The target is the helix-hairpin-helix domain-containing protein from Ferrimonas lipolytica, possibly one domain of it.

Target sequence: MSADKGTTTAAVKAPVSATSKAQSSKNRVNINSASATQLANGLTGIGAKKAQAIVEFRSTHGKFKNINELSKVKGIGAELIAKNIERIAL

Starting antibody Fv, with HC and LC each numbered sequentially: VH: EVQLVESGGGLVQPGGSLRLSCAASGFTSSDYWGHWVRQAPGKGLEWVASILVDVSRTSYADSVKGRFTISADTSKNTAYLQMNSLRAEDTAVYYCARREFSEDDDSRLPEYWGQGTLVTVSS VL: DIQMTQSPSSLSASVGDRVTITCRASQSISTRFAWYQQKPGKAPKLLIYSATTLDSGVPSRFSGSRSGTDFTLTISSLQPEDFATYYCQQFNVILNIMTFGQGTKVEIK

Backbone model:
């Protein structure tokens, strides 16, 4: 017997910090060198699956030349990049 | 049945301040881009400010930088435009606009607009 | 900065004419491009978003197209209610910048 408990909504993430966009460059994640774990921990809205996709993409297509090229990665659109613009280094 | 309603417009002397509000109802997400756009009498549409609400990332037109501040209160579904050091050139109808955030490049999401609120800056 | 150069600034046409309005972006933009119609004393009304998608309730005589940085709004058979000013608009999500074209006033001959 398969029992689907219905949808369990994931808990809402911690409230957005109003000041996080002013963080220094040392809070940035290098998208050309960071591990999947580092990407997932350092970028908002990018979990394990998307972080693995970033690593796979740069492995097969070479290093990202600019931040916009992240949008070539499946599941990562320009708006998700915009959320992370101050957290990304090349 | 989504709705955006601007308020806070009125007559103000040069150098004065006003705060505009953009109250939202009927939206299912608080993760969005908020915008203020103005139109001076007889003129075209002019962008004023934008905010990506989830991370409080803001931007401003050069004509208003240092004088205007965009913000949002997600608990109230309301965006704001604080306008300081007002000038005659700021006289316009001010519209708020909003588009839901999209993680992938789903470009099929429309932008919603309010009805506008008039700001008149005059001695 | 991203500029949207809209042309023509005005035109006169007869009911039934095909009307085209163009908008050129000064650089490549993200996917957020829209056309608006505005009648005197009214808020802008969204016609087309995402360059080609008609908004709900917009008559099928309106269409949008894109070729690179060139965007076109077409009214296939102009109607009396189409007398208005039309604006193109882009929002670059990476730069967090919105830009409007200068507007095109469409007058009925």
């Amino acid at each position: 017997m398969s029992a689907d408990k219905g949808t369990t909504t994931a808990a809402v993430k911690a409230p957005v910090s109003a000041t996080s966009k002013a963080q220094s460059s040392k809070n940035r994640v290098n998208i050309n060198s960071a591990s999947a774990t580092q990407l997932a921990n350092g970028l908002t809205g990018i979990g394990a699956k998307k972080a693995q996709a970033i690593v796979e993409f740069r492995s097969t297509h070479g290093k990202f030349k600019n931040i916009n090229e992240l949008s070539k990665v499946k599941g990562i659109g320009a708006e998700l990049i915009a959320k992370n613009i101050e957290r990304i280094a090349l | 049945e989504v709705q955006l309603v601007e308020s806070g417009g009125g007559l103000v002397q040069p150098g004065g301040s006003l705060r505009l509000s953009c109250a939202a109802s009927g939206f299912t997400s608080s993760d969005y881009w908020g915008h203020w756009v103005r139109q001076a009498p007889g003129k075209g549409l002019e962008w004023v400010a934008s905010i990506l609400v989830d991370v409080s990332r803001t931007s401003y037109a050069d004509s208003v930088k240092g004088r205007f501040t965009i913000s949002a209160d997600t608990s109230k579904n309301t965006a704001y435009l604080q306008m300081n050091s007002l000038r005659a050139e700021d006289t316009a109808v001010y519209y708020c606009a909003r588009r839901e955030f999209s993680e992938d490049d789903d470009s099929r999401l429309p932008e919603y607009w309010g009805q506008g609120t008039l700001v008149t800056v005059s001695s | 900065d991203i500029q949207m150069t809209q042309s023509p600034s005005s035109l006169s046409a007869s009911v039934g004419d095909r009307v085209t309005i163009t908008c050129r972006a000064s650089q490549s933009i993200s996917t957020r491009f829209a056309w608006y119609q505005q009648k005197p004393g009214k808020a802008p009304k969204l016609l087309i978003y995402s360059a080609t998608t008609l908004d709900s309730g917009v008559p099928s005589r309106f269409s949008g197209s894109r070729s690179g940085t060139d965007f076109t709004l077409t009214i296939s058979s102009l109607q009396p209610e189409d007398f208005a000013t039309y604006y193109c608009q882009q929002f670059n999500v990476i730069l967090n910048i919105m830009t409007f074209g200068q507007g095109t006033k469409v007058e009925i001959k």

Every structure here is a computed model, and every outcome is a prediction derived from how that modelled interface scores, not a laboratory measurement.

### Design 1: HC E103Y + HC S107G + LC D55Q

The starting design is the first running best. In its CDR-H3, HC E103 forms a salt bridge with target K50, and its backbone hydrogen-bonds with the backbone of target G77. HC S107, further along the same loop, and LC D55, in CDR-L2, have no steady contact with the target. The mutations replace an acid with a large aromatic, a serine with glycine, and a second acid with a neutral amide.

This design ranks far worse than the running best, which stays unchanged. The model no longer settles on a confident placement, so the new side chains cannot be assigned contacts. With three mutations made together, the contacts do not show which one is responsible.

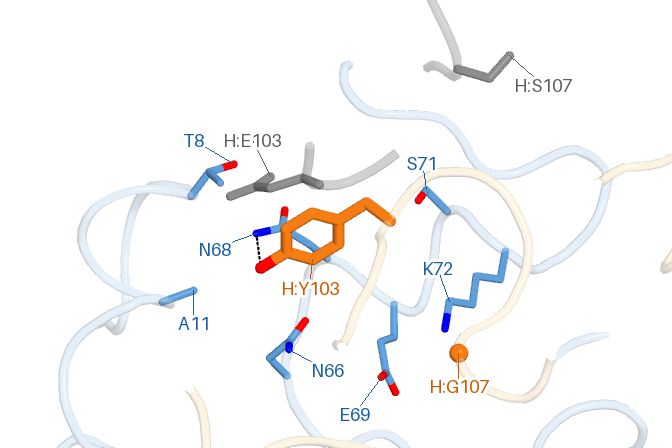
Close-up of HC E103Y and HC S107G near target residues N66, N68, E69 and K72, with old side chains gray, new ones orange and target residues blue. Throughout, dashed lines are the polar contacts of just the one model drawn; the description keeps to bonds found in a majority of the models.

### Design 2: HC E103Y + HC S107G + LC S30D

The same two CDR-H3 mutations return, again on the starting design. LC D55 is kept this time, and LC S30, a CDR-L1 residue without steady target contact, becomes aspartate. HC E103 again gives up its acid, the partner of target K50.

The combination outperforms the running best in silico and replaces it, so all three mutations are carried forward. HC Y103 now packs on target L80, while HC G107 and LC D30 make no steady contact. An aromatic ring against a leucine is a plausible source of the gain. The light-chain mutation is all that separates this design from the previous one, yet the contacts do not explain why it matters so much.

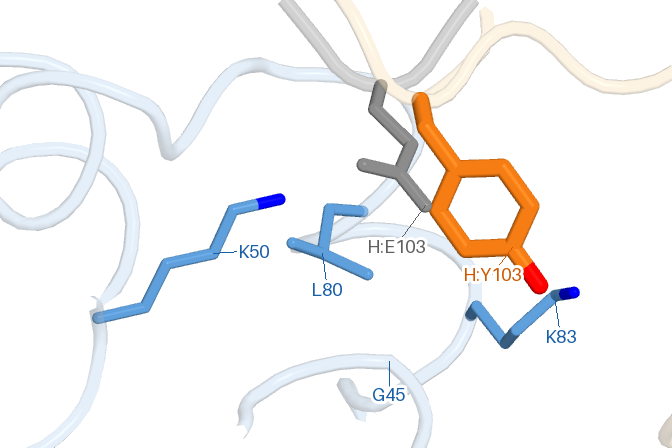
Close-up of HC E103Y with target residues G45, K50, L80 and K83.

### Design 3: HC R99N

HC R99 lies in CDR-H3, where its positive charge forms a salt bridge with target E79. Asparagine is polar but shorter, and it carries no charge.

This single mutation is expected to hurt badly, and the running best is retained. No reliable placement emerges, so no contacts can be given for N99. The likely reason is the loss of the positive charge that answers E79.

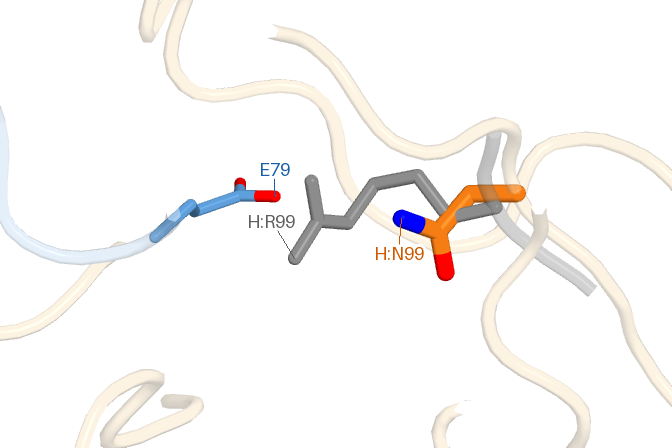
Close-up of HC R99N beside target residue E79, with the variant laid onto the earlier design's pose.

### Design 4: HC F101M + HC Y103F + LC R32T

Two CDR-H3 aromatics change here. HC F101 packs on target E79, L80 and K83, and HC Y103 packs on L80. In CDR-L1, LC R32 makes only marginal contact with A78 and E79. Methionine keeps position 101 hydrophobic without a ring, phenylalanine removes the tyrosine's hydroxyl, and threonine removes the arginine's charge.

The design ranks worse, and the running best stands. The pose shifts: HC M101 keeps E79 and K83 but loses L80, HC F103 packs on both L80 and K83, and LC T32 has no steady contact. Elsewhere, HC W33 no longer packs on E79. That loosened aromatic contact may contribute, but the three mutations cannot be judged separately.

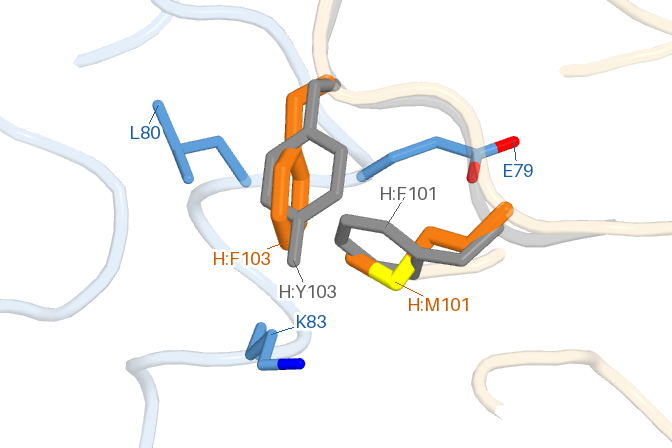
Close-up of HC Y103F and HC F101M with target residues E79, L80 and K83, the old binder laid onto the new pose.

### Design 5: HC L52R + HC Y103N + HC D105G

In the running best, HC L52 of CDR-H2 packs on target K83, HC Y103 packs on L80, and HC D105 packs on G77. The mutations put a positive charge at 52, exchange an aromatic for a small polar amide at 103, and remove the side chain at 105.

In silico, this design underperforms by a wide margin and is not carried forward. The predicted complex loses its confident arrangement, leaving no dependable new contacts to describe. Arginine at 52 would bring positive charge towards the positively charged K83, a probable source of repulsion, although the other two mutations may also contribute.

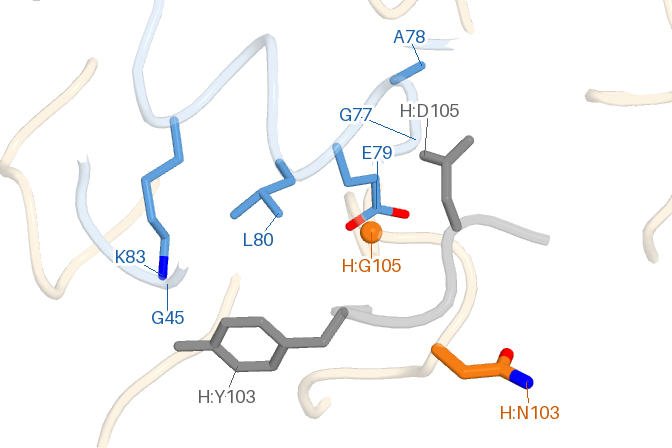
Close-up of HC Y103N and HC D105G with target residues G45, G77, A78, E79, L80 and K83, the variant laid onto the earlier design's pose.

### Design 6: HC L52F + HC D54P + LC I94V

HC L52 and HC D54 both sit in CDR-H2 and pack on target K83, with D54 also forming a salt bridge to it. LC I94, in CDR-L3, packs on A78, I81 and A82. Phenylalanine enlarges the hydrophobic group at 52, proline removes the acid at 54, and valine slightly shortens the side chain at 94.

The result ranks far worse, leaving the running best in place. Again the binding arrangement is too uncertain for contacts to be read. Losing the acid opposite K83 is the clearest chemical cost, but the design does not isolate it from the other changes.

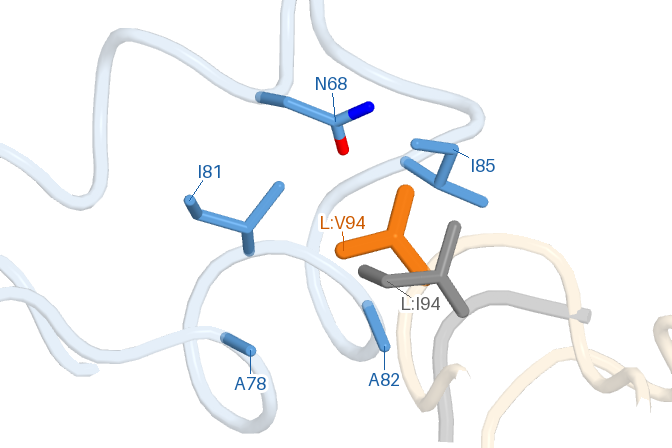
Close-up of LC I94V with target residues N68, A78, I81, A82 and I85.

### Design 7: HC R57V

HC R57, in CDR-H2, packs on target I85. Valine is shorter, uncharged and hydrophobic, which might seem a natural match for an isoleucine.

Even so, the mutation is expected to hurt strongly, and R57 is kept. HC V57 still packs on I85 and also reaches E86, so the loss is not explained by a missing contact at this position. Around it, HC L52 gains packing on A82, LC I94 loses its packing there, and HC D105 now packs on E79. That last contact brings two negative charges close together, which may be part of the penalty.

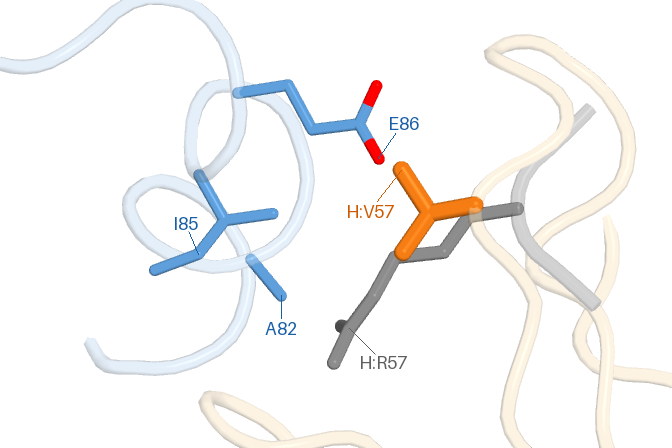
Close-up of HC R57V with target residues A82, I85 and E86.

### Design 8: HC F101Y

HC F101 packs in CDR-H3 on target E79, L80 and K83. Tyrosine retains the aromatic ring and adds one polar hydroxyl, a small change on paper.

Its predicted effect is large: the design ranks far worse, and F101 remains in the running best. With no trustworthy pose, the model cannot show where Y101 would go. The added hydroxyl may be poorly tolerated at this packed position, but that is only an inference.

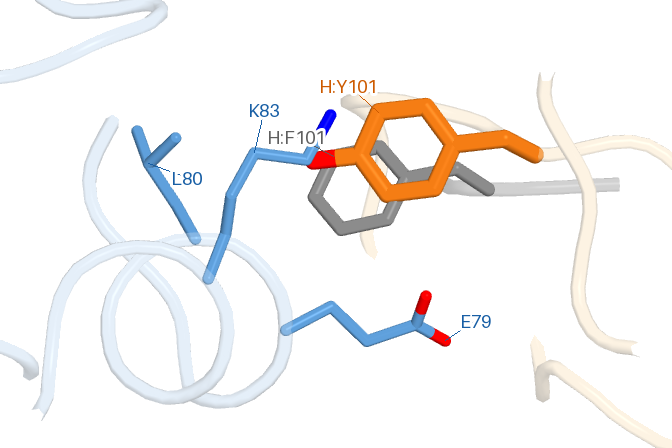
Close-up of HC F101Y with target residues E79, L80 and K83, the variant laid onto the earlier design's pose.

### Design 9: HC D31W

HC D31, in CDR-H1, forms a salt bridge with target K83. Tryptophan replaces this compact acid with a large, neutral aromatic.

Against the running best, the new design falls far behind, and D31 stays. The modelled complex becomes too uncertain to assign contacts to W31. Loss of the negative charge that pairs with K83 is the likely problem, and the much greater bulk may add to it.

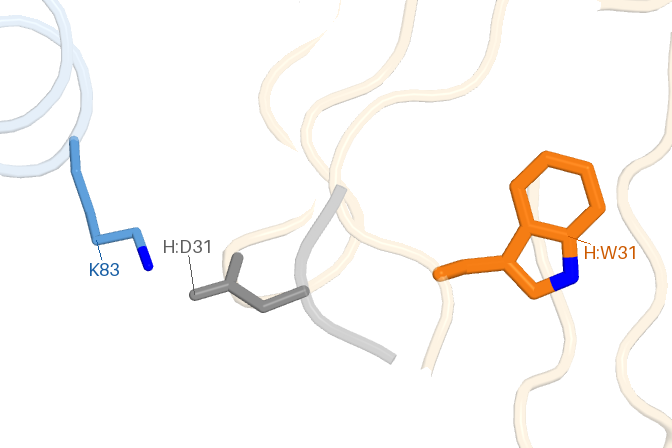
Close-up of HC D31W beside target residue K83, with the variant laid onto the earlier design's pose.

### Design 10: HC W33Y + HC D105S + LC I94Y

HC W33, in CDR-H1, hydrogen-bonds to target E79 and packs on E79 and A82. HC D105 packs on G77, and LC I94 packs on A78, I81 and A82. The mutations give a smaller aromatic at 33, a neutral polar residue at 105, and a larger aromatic at 94.

This design ranks worse, though not by the widest margins seen so far, and it is set aside. The pose shifts. HC Y33 packs only on E79, without the hydrogen bond or the A82 contact, and HC S105 makes only slight contact with G77. LC Y94 keeps its three contacts and adds N68, so the light chain gains a contact while the heavy chain loses some. The smaller ring at 33 may cover less of the target, but the mutations remain entangled.

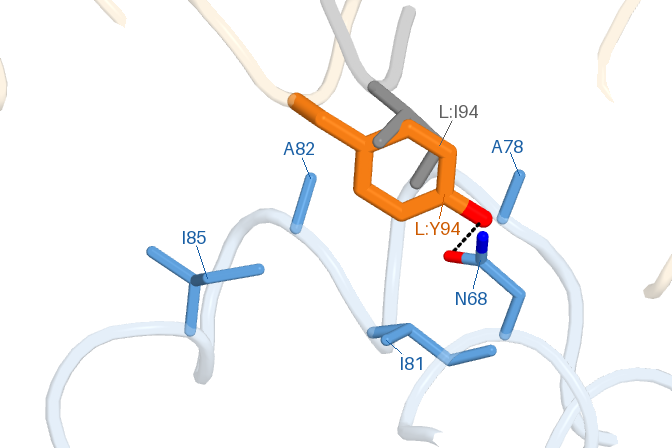
Close-up of LC I94Y with target residues N68, A78, I81, A82 and I85.

### Design 11: HC D31E

HC D31 returns with a gentler mutation. Glutamate keeps the negative charge that pairs with target K83 and extends the side chain by one carbon.

The mutation underperforms in silico, and aspartate is retained. HC E31 still forms the salt bridge with K83, but HC W33 loses its packing on E79, and LC V93 loses its packing on A82. Charge alone therefore does not appear sufficient here; the longer side chain may disturb the fit of its neighbours.

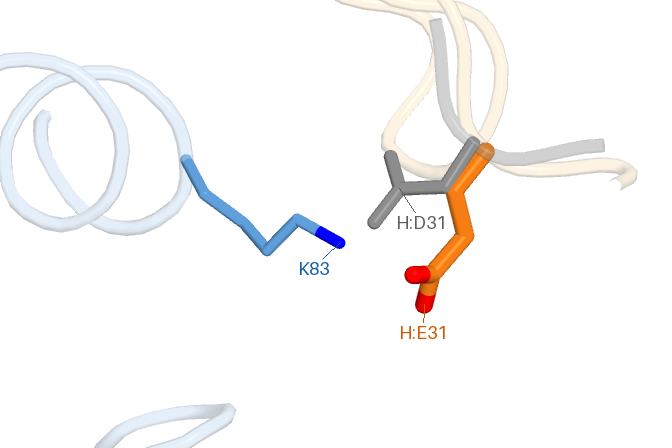
Close-up of HC D31E beside target residue K83, with the old binder laid onto the new pose.

### Design 12: HC D54S + HC R57Q + LC R32D

HC D54 packs on target K83 and forms a salt bridge with it, HC R57 packs on I85, and LC R32 makes marginal contact with A78 and E79. Serine and glutamine remove the two heavy-chain charges, while aspartate reverses the light-chain charge.

The combined change is predicted to be strongly unfavourable, so none of it is carried forward. No confident interface remains from which to read replacement contacts. Serine cannot supply the negative charge that D54 offers K83, a likely contributor, but the three effects are not separated.

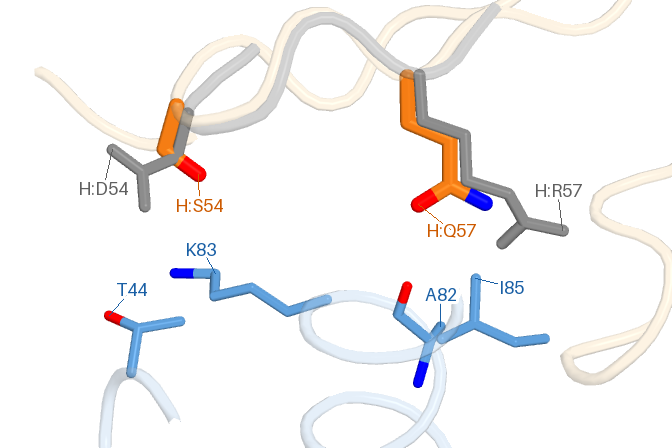
Close-up of HC D54S and HC R57Q with target residues T44, A82, K83 and I85, the variant laid onto the earlier design's pose.

### Design 13: HC W33K

HC W33 combines a hydrogen bond to target E79 with packing on E79 and A82. Lysine replaces the broad aromatic with a flexible, positively charged chain, which could in principle attract E79.

The design nevertheless ranks far worse, and W33 is kept. The model finds no dependable placement, so any attraction between K33 and E79 remains unseen. Losing the aromatic surface is the probable cost.

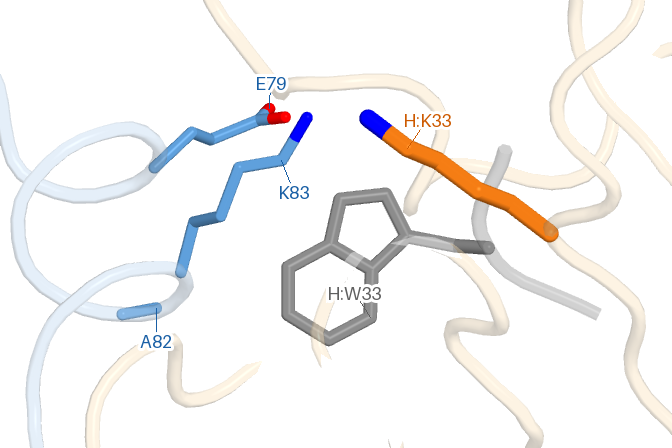
Close-up of HC W33K with target residues E79, A82 and K83, the variant laid onto the earlier design's pose.

### Design 14: HC R108K

HC R108 is near the end of CDR-H3 and has no steady contact with the target. Lysine preserves its positive charge but changes the shape of its end group.

This mutation is expected to help: the design ranks better and becomes the new running best, carrying K108 forward. K108 itself still makes no steady contact. Elsewhere, HC Y103 adds packing on target G45 while continuing to pack on L80. An indirect effect through CDR-H3 is possible, but the contacts do not show how it would arise.

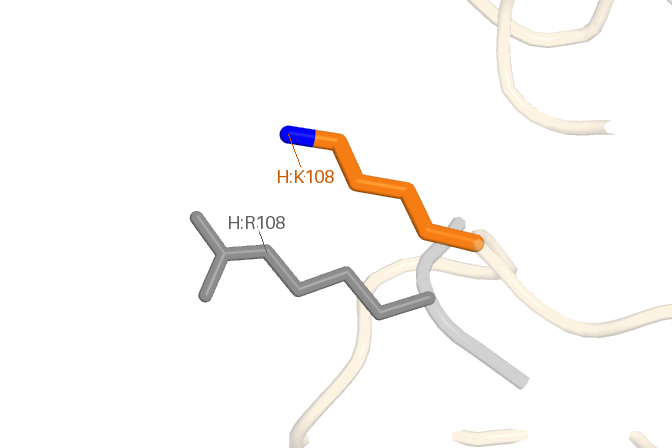
Close-up of HC R108K, where no target residue is close enough to be drawn.

### Design 15: LC I94L

LC I94 packs on target A78, I81 and A82. Leucine has the same number of carbons and is similarly hydrophobic, but it branches at a different point.

The two designs rank about the same, so the running best, with I94, is unchanged. LC L94 keeps I81 and A82, loses A78 and gains I85. One hydrophobic contact is exchanged for another, consistent with the nearly level result.

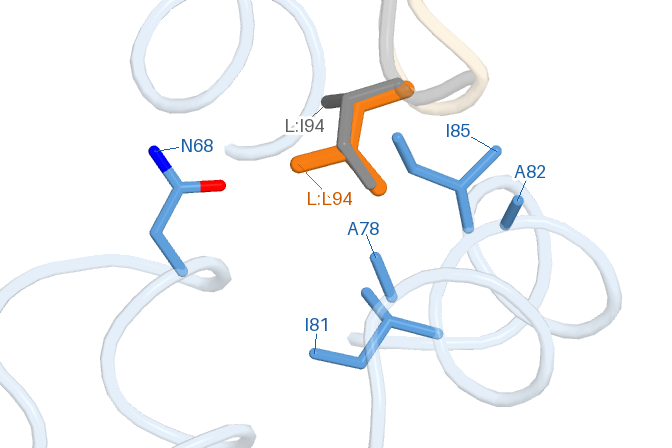
Close-up of LC I94L with target residues N68, A78, I81, A82 and I85, the old binder laid onto the new pose.

### Design 16: HC Y103S + HC G107R + LC R32G

HC Y103 now packs on target G45 and L80. HC G107 has slight contact with E79, and LC R32 has slight contact with A78 and E79. Serine removes the ring at 103, arginine adds length and charge at 107, and glycine removes the side chain at 32.

The design ranks worse and leaves the running best unchanged. In the shifted pose, HC S103 only grazes K50, G75 and G77, while HC R107 and LC G32 have no steady contact. HC F101 gains L80 and HC D105 gains G77, but HC D106 loses its packing on G77 and its side chain's hydrogen bonds to the backbones of A78 and E79. Serine is probably too small and polar to replace tyrosine against L80, though it does not act alone here.

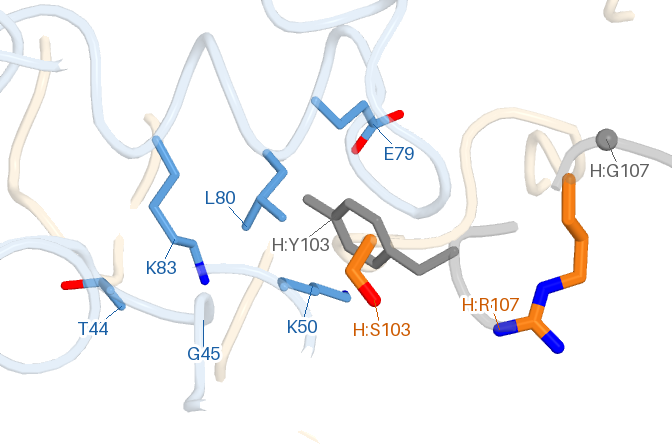
Close-up of HC Y103S and HC G107R with target residues T44, G45, K50, E79, L80 and K83.

The overall best is the design that introduced HC R108K. Relative to the start, it carries HC E103Y + HC S107G + HC R108K + LC S30D. It ranks far better than the starting design, with moderate confidence in its predicted interface.

Final antibody Fv: VH: EVQLVESGGGLVQPGGSLRLSCAASGFTSSDYWGHWVRQAPGKGLEWVASILVDVSRTSYADSVKGRFTISADTSKNTAYLQMNSLRAEDTAVYYCARREFSYDDDGKLPEYWGQGTLVTVSS VL: DIQMTQSPSSLSASVGDRVTITCRASQSIDTRFAWYQQKPGKAPKLLIYSATTLDSGVPSRFSGSRSGTDFTLTISSLQPEDFATYYCQQFNVILNIMTFGQGTKVEIK

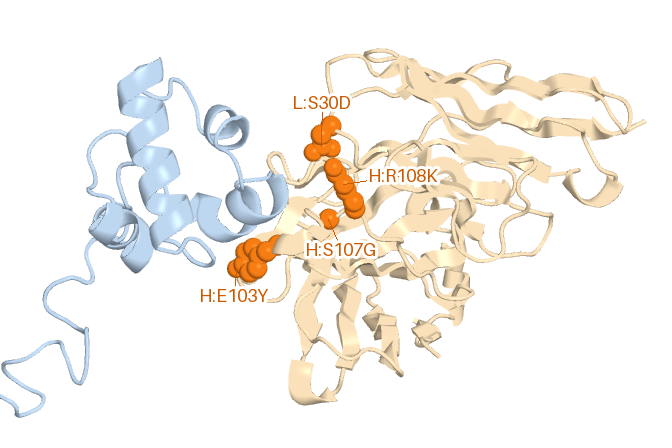
The whole final complex, with the target pale blue, the binder pale orange, and side chains that differ from the start shown as orange spheres.

### What this target wants from a binder

The predictions favor charges matched to the target's own. K83 calls for acids: HC D31 and HC D54 both form salt bridges with it. At 31, neutral tryptophan is far worse and even glutamate is worse, so size appears to matter as well as charge. Both replacements of D54 fail, but only within combinations. Across from E79, HC R99 is the best-supported positive residue, since asparagine alone is far worse.

Aromatics suit the centre of the site. HC W33 should stay large and aromatic; lysine alone is far worse, while tyrosine was tested only in a losing combination. HC F101 should stay phenylalanine, as adding a hydroxyl is predicted to be costly. HC Y103 suits L80 and G45, while its phenylalanine, asparagine and serine replacements all lose in company with other mutations.

LC position 94 wants a hydrophobic side chain against A78, I81 and A82, and isoleucine and leucine look interchangeable. HC R57 is worth keeping: valine still packs on I85 yet ranks far worse. HC L52 packs on K83, and neither arginine nor phenylalanine succeeds there, though neither was tested alone.

Avoid removing the acids that face K83, placing positive charge beside it, or bringing acids against E79. Residues without direct contact also deserve care: HC R108K helps, and the choice between LC D55Q and LC S30D separates a large predicted loss from a gain, for reasons the contacts leave open.